# Substitutions in a minibinder against a bacterial DUF5666 protein

The target is a bacterial DUF5666 domain-containing protein.

Target sequence: MAYRIFDVKVAKVEASRLVIKRKRVKENKVKYLKTAFVVNNQTLITDKDNHTVTLLDIKVGSRVTIDFIKTQDRKLLAKGINALRSVYK

Starting minibinder: SDEEIQNVAAIIAMLKDEPGIVREASRLAREADRFGREGGSERERRRILRDLDRLDRTAKRDLRRNGYSDDVVEFAVEGFNILEDIVNRN

Backbone model:
């Protein structure tokens, strides 16, 4: 069963991984928590207009919505990544 | 925001095999959401935050014992920290 997490900020893009980050402010401290999603050749990656794009088209600092599953080895596998901005030229 | 609550709900649903965590996280999600929309006393805020800190610690411990990777443990706990942000935002 797939789950969806909305509007998360991209911290890092790697060959087969997308890392998101979330800012946490607690007791006047700022902490950034990072989560890696596995990306494979079956991961559907789209822009705001639902055009298919590649993982390398996703920019650090941009926001995405991710459809994911928890694998049997308890990792997060992206089934879909939707960029919340257009990649038109 | 509605997207923040939806993200917490997705994380709770992902942990459906952990009924103790699901029960506590679901209760606190409802309380934090109500507090963020309607406000409340400072005493109630501190109680919700204390319960969230306890959930953070117990969830980390229990998920690690149950074989979840560090990435998934931190993702789940970060989902519960969304509730802290909602409570502190009013």
């Amino acid at each position: 069963m797939a789950y969806r997490i909305f509007d998360v900020k991209v911290a890092k893009v790697e060959a087969s991984r997308l890392v998101i980050k979330r800012k946490r402010v607690k007791e006047n401290k700022v902490k950034y928590l990072k989560t890696a999603f596995v990306v494979n050749n079956q991961t559907l990656i789209t822009d705001k207009d639902n055009h298919t794009v590649t993982l390398l088209d996703i920019k650090v600092g941009s926001r995405v919505t991710i459809d994911f599953i928890k694998t049997q080895d308890r990792k997060l596998l992206a089934k879909g990544i939707n960029a919340l901005r257009s990649v038109y030229k | 925001s509605d997207e923040e609550i939806q993200n917490v709900a997705a994380i709770i649903a992902m942990l459906k095999d952990e009924p103790g965590i699901v029960r506590e996280a679901s209760r606190l999600a409802r309380e934090a959401d109500r507090f963020g929309r309607e406000g409340g006393s400072e005493r109630e805020r501190r109680r919700i935050l204390r319960d969230l800190d306890r959930l953070d610690r117990t969830a980390k411990r229990d998920l690690r014992r149950n074989g979840y990777s560090d990435d998934v443990v931190e993702f789940a706990v970060e989902g519960f920290n969304i509730l802290e942000d909602i409570v502190n935002r009013n």

The structures and effects described here are computed predictions, plausible but untested by experiment.

## Phe75→Tyr

How would you characterise the impact of Phe75→Tyr on the bound state? It is predicted to be destabilised, so the starting design stays as the parent sequence. The substitution adds a hydroxyl to a ring in the binder's fourth helix. Neither version can be placed reliably on the target, so contacts cannot explain the difference.

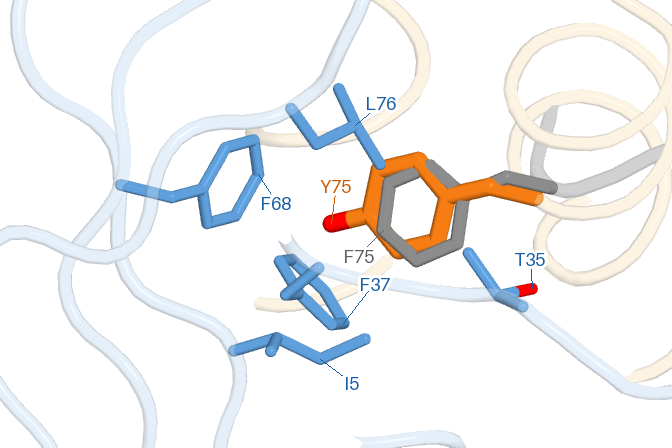
Phe75→Tyr, with the old side chain in grey, the new one in orange, and target Ile5, Thr35, Phe37, Phe68 and Leu76 in blue. Here and below, any dashes link polar atoms that lie close in one sampled model; a bond that most other predictions lack is treated as absent in the text.

## Phe75→Leu

Were the binder to carry Phe75→Leu, how would it fare? It is predicted to do far better than the parent sequence. A well-defined complex emerges, with leucine nestled against target Thr35, Phe68 and Leu76. This largely hydrophobic patch seems to accommodate leucine more easily than an aromatic ring. The mutant becomes the parent sequence.

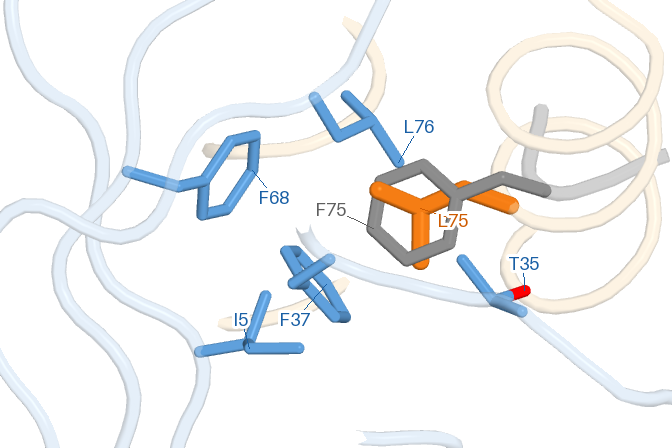
Phe75→Leu beside target Ile5, Thr35, Phe37, Phe68 and Leu76.

## Asn66→Met

Is the Asn66→Met mutant going to bind the target worse? Yes, according to the prediction, and it is set aside. Either residue at this third-helix position hydrogen-bonds through its backbone to target Arg74, so the contacts leave the decline unexplained.

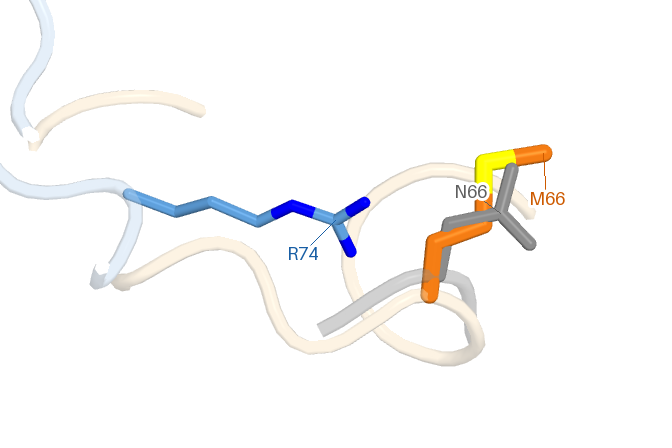
Asn66→Met beside target Arg74.

## Glu84→Tyr

Does Glu84→Tyr favour binding or disfavour it? It is predicted to disfavour it. The glutamate, in the fourth helix, forms salt bridges with target Arg24 and Lys26. Tyrosine rests against that lysine but has no negative charge to offer, probably a poor exchange on so basic a surface.

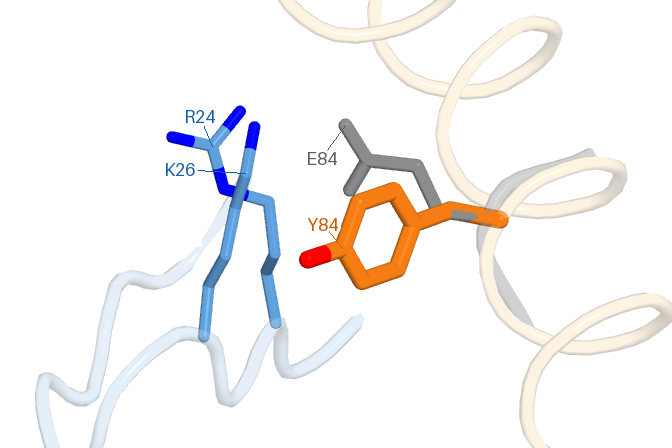
Glu84→Tyr with target Arg24 and Lys26.

## Glu84→Gln

What does Glu84→Gln do to the bound state? The modelled complex is destabilised. Glutamine has nearly the shape of glutamate, yet it loses the salt bridges and only grazes target Arg24. Both neutral replacements point to charge as what matters, and the binder keeps Glu84.

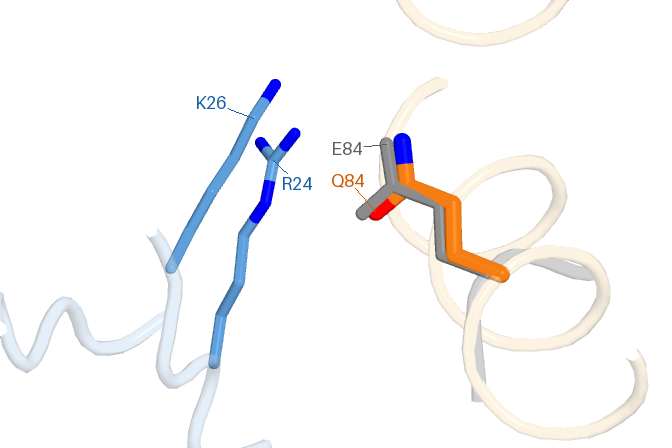
Glu84→Gln with target Arg24 and Lys26.

## Asp85→Pro

How would a binder carrying Asp85→Pro compare with the parent sequence? It is expected to fare far worse. Aspartate forms a salt bridge with target Arg22, whereas the mutant has no dependable placement at all. Proline removes the charge and may also distort the fourth helix, and this mutant cannot separate those effects.

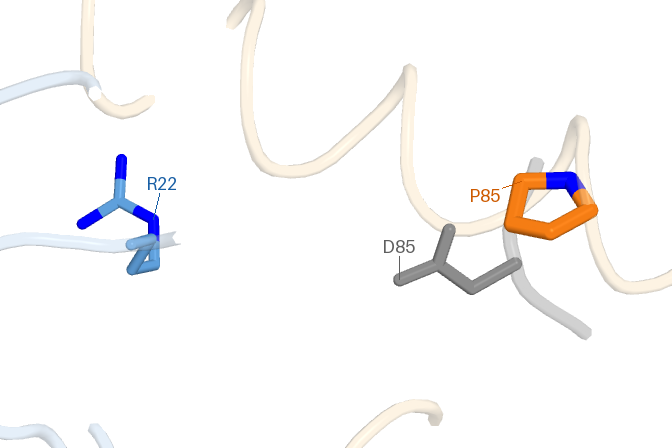
Asp85→Pro beside target Arg22.

## Asn7→Met

Will the Asn7→Met mutant bind more weakly? Yes, the prediction is far worse. In the binder's first helix, Asn7 lies against target Ile5 and Phe6 and hydrogen-bonds to the latter's backbone. Methionine lacks the amide that makes this bond, which may be why the binder's position becomes uncertain.

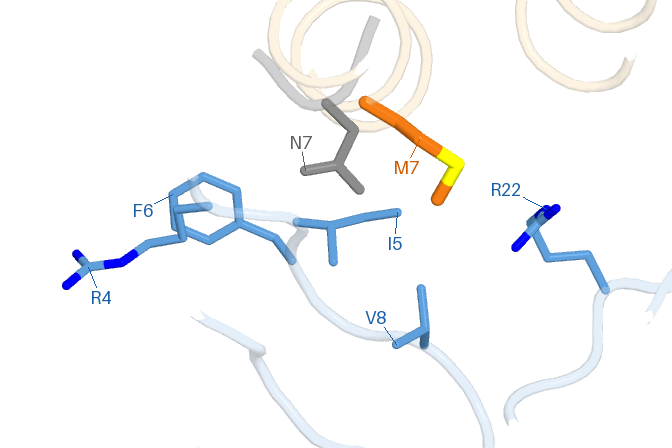
Asn7→Met among target Arg4, Ile5, Phe6, Val8 and Arg22.

## Asn7→Val

Does Asn7→Val help binding or hinder it? It is predicted to hinder it greatly, again leaving no well-defined complex. Valine is closer to asparagine in size, but its side chain cannot hydrogen-bond to the target strand. The problem therefore seems to go beyond methionine's length.

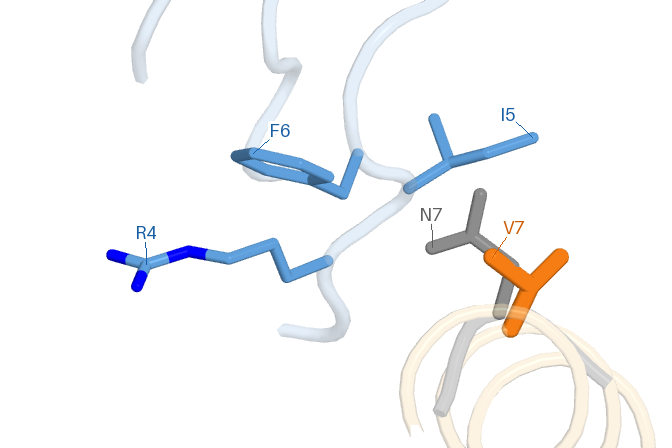
Asn7→Val beside target Arg4, Ile5 and Phe6.

## Asn81→Val

How does Asn81→Val affect the bound state? The computed complex is greatly stabilised. Asparagine at this fourth-helix position touches target Arg24 and Leu33, and valine adds target Arg22. A nonpolar side chain plausibly suits the leucine and the hydrocarbon stems of the arginines.

The gain comes despite lost salt bridges from binder Glu78 to target Arg22 and from binder Glu84 to target Lys26. Val81 joins Leu75 in the parent sequence.

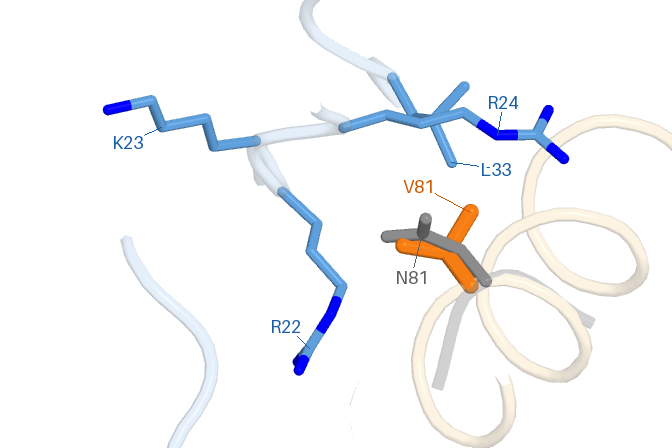
Asn81→Val among target Arg22, Lys23, Arg24 and Leu33.

## Gln6→Leu

Were the binder to carry Gln6→Leu, how would it do? It is predicted to be on par with the parent sequence. Both side chains lean on target Phe6 from the first helix, and extra hydrophobicity appears to add little. The binder retains Gln6.

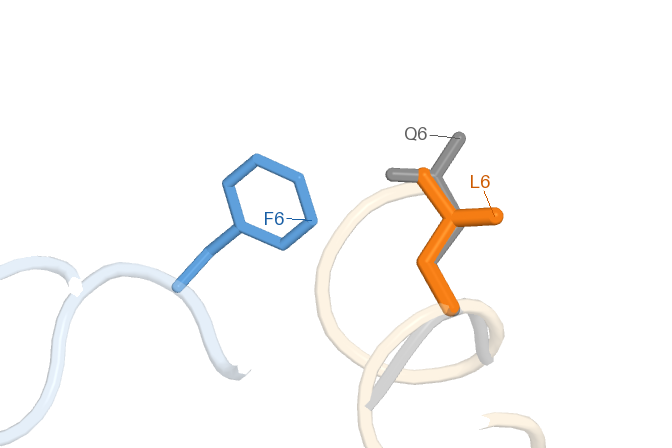
Gln6→Leu beside target Phe6.

## Leu75→Phe

Is the Leu75→Phe mutant going to bind worse? Yes, it is modelled as far worse. Phenylalanine keeps leucine's contacts with target Thr35, Phe37, Phe68 and Leu76, and even reaches target Ile5. However, binder Ser69 loses its backbone hydrogen bond with target Arg74, and binder Asp71 loses touch with target Thr35. The larger ring may push these neighbours out of place, so leucine stays.

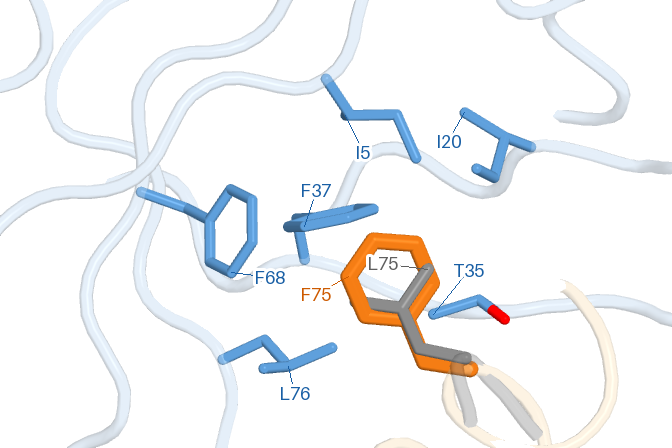
Leu75→Phe among target Ile5, Ile20, Thr35, Phe37, Phe68 and Leu76.

## Asn7→Ile

Is Asn7→Ile favourable or unfavourable for binding? Strongly unfavourable, the prediction suggests, and the binder no longer settles into a clear position. Like methionine and valine, isoleucine cannot reproduce asparagine's hydrogen bond to the backbone of target Phe6, which strengthens the case for that bond as an anchor.

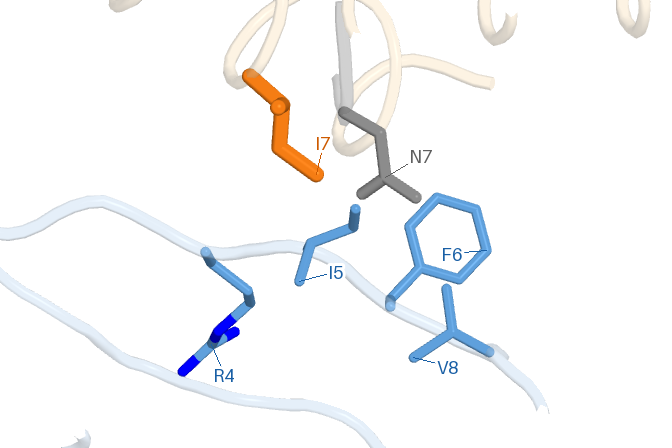
Asn7→Ile beside target Arg4, Ile5, Phe6 and Val8.

## Met14→Ile

How would you describe the effect of Met14→Ile on the bound state? It is predicted to be severely destabilised. From the first helix, methionine reaches target Tyr3, Phe68 and Lys70. Isoleucine keeps the aromatic contacts but meets the lysine through a backbone hydrogen bond instead.

Elsewhere, binder Glu4 loses its salt bridge with target Arg22, binder Tyr68 leaves target Lys70, and binder Ser69 loses its backbone bond with target Arg74. Binder Lys60 also approaches the like-charged target Lys31. The shorter, branched side chain may shift how the whole binder sits, and methionine is retained.

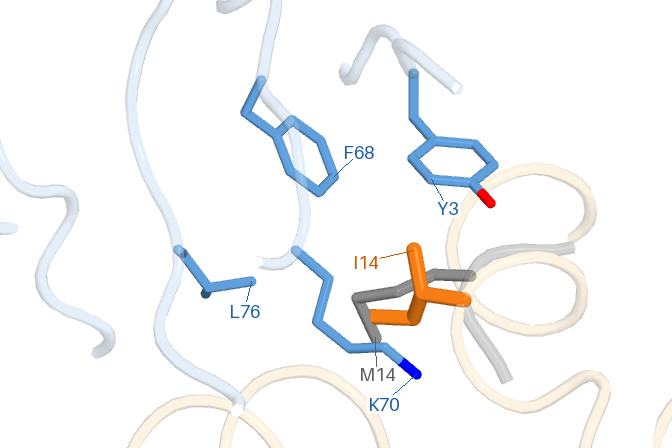
Met14→Ile among target Tyr3, Phe68, Lys70 and Leu76.

## Asp71→Val

With Asp71→Val, how would the binder fare against the parent sequence? Far worse, by prediction. This fourth-helix aspartate contacts target Thr35 and Ala36 and hydrogen-bonds to the alanine's backbone. Valine touches target Leu76 instead.

Binder Glu78 regains its salt bridge with target Arg22, but binder Glu4, Tyr68 and Ser69 lose the same interactions as in the previous mutant. The aspartate's bond probably helps keep the interface aligned.

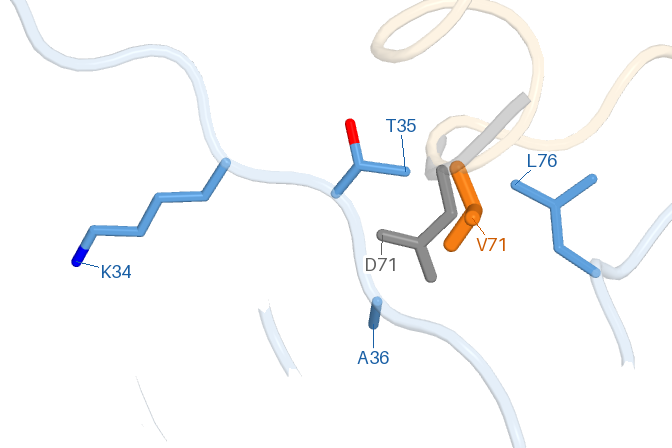
Asp71→Val with target Lys34, Thr35, Ala36 and Leu76.

## Ser69→Phe

Will the Ser69→Phe mutant bind less well? Yes, weaker binding is predicted. This loop serine uses both its backbone and its hydroxyl to hydrogen-bond with the backbone of target Arg74. Phenylalanine loses those bonds and lies against target Lys75. Binder Tyr68 and Asp71 also part from target Lys70 and Thr35, respectively. The loop apparently needs a small polar residue, and serine stays.

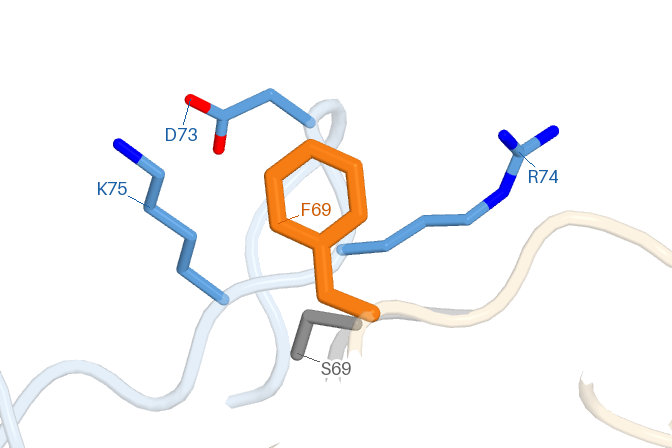
Ser69→Phe beside target Asp73, Arg74 and Lys75.

## Val72→Ala

Does Val72→Ala favour binding or disfavour it? It is predicted to favour it, and the substitution is kept. Both residues touch target Leu76 from the fourth helix, so the new contacts lie elsewhere. The backbone of binder Ala13 hydrogen-bonds to target Tyr3, while target Lys70 gains a salt bridge with binder Asp17 and a hydrogen bond with binder Tyr68. Trimming the side chain may let the surfaces settle closer together.

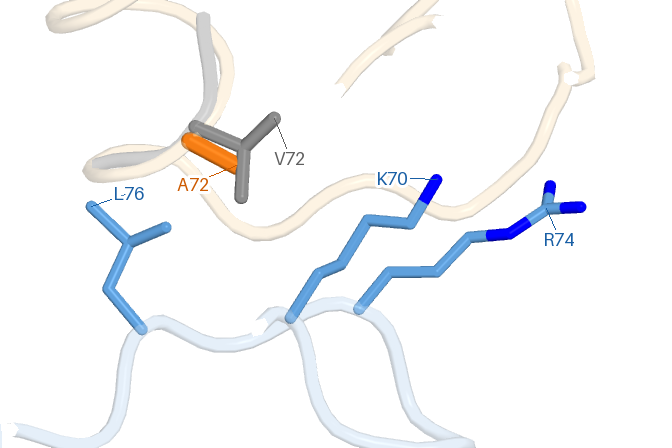
Val72→Ala with target Lys70, Arg74 and Leu76.

## What this target wants from a binder

The best design overall carries Val72→Ala + Phe75→Leu + Asn81→Val and is predicted to bind far better than the start.

Final sequence: SDEEIQNVAAIIAMLKDEPGIVREASRLAREADRFGREGGSERERRRILRDLDRLDRTAKRDLRRNGYSDDAVELAVEGFVILEDIVNRN

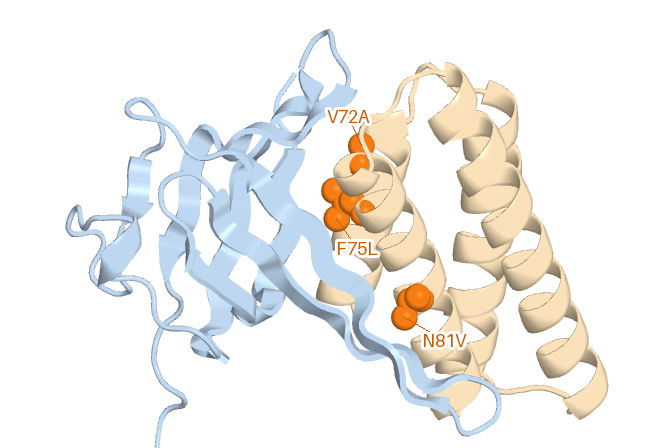
The final complex, with the target in pale blue, the binder in pale orange, and the side chains of Val72→Ala + Phe75→Leu + Asn81→Val as orange spheres.

The predictions favour modestly sized nonpolar side chains along the binder's fourth helix: alanine at 72 against target Leu76, leucine at 75 in the patch around target Phe37 and Phe68, and valine at 81 beside target Leu33. In the first helix, they prefer flexible methionine at 14 to isoleucine, while position 6 accepts glutamine or leucine.

Around that packing, they favour short polar side chains that bond to the target's backbone, namely binder Asn7, Ser69 and Asp71. Acidic residues at binder positions 84 and 85 complement target Arg24 and Arg22.

The predictions argue against aromatic rings at binder position 75, methionine at 66, neutral replacements at 84, proline at 85, and hydrophobic replacements for the polar side chains that hold the target's backbone.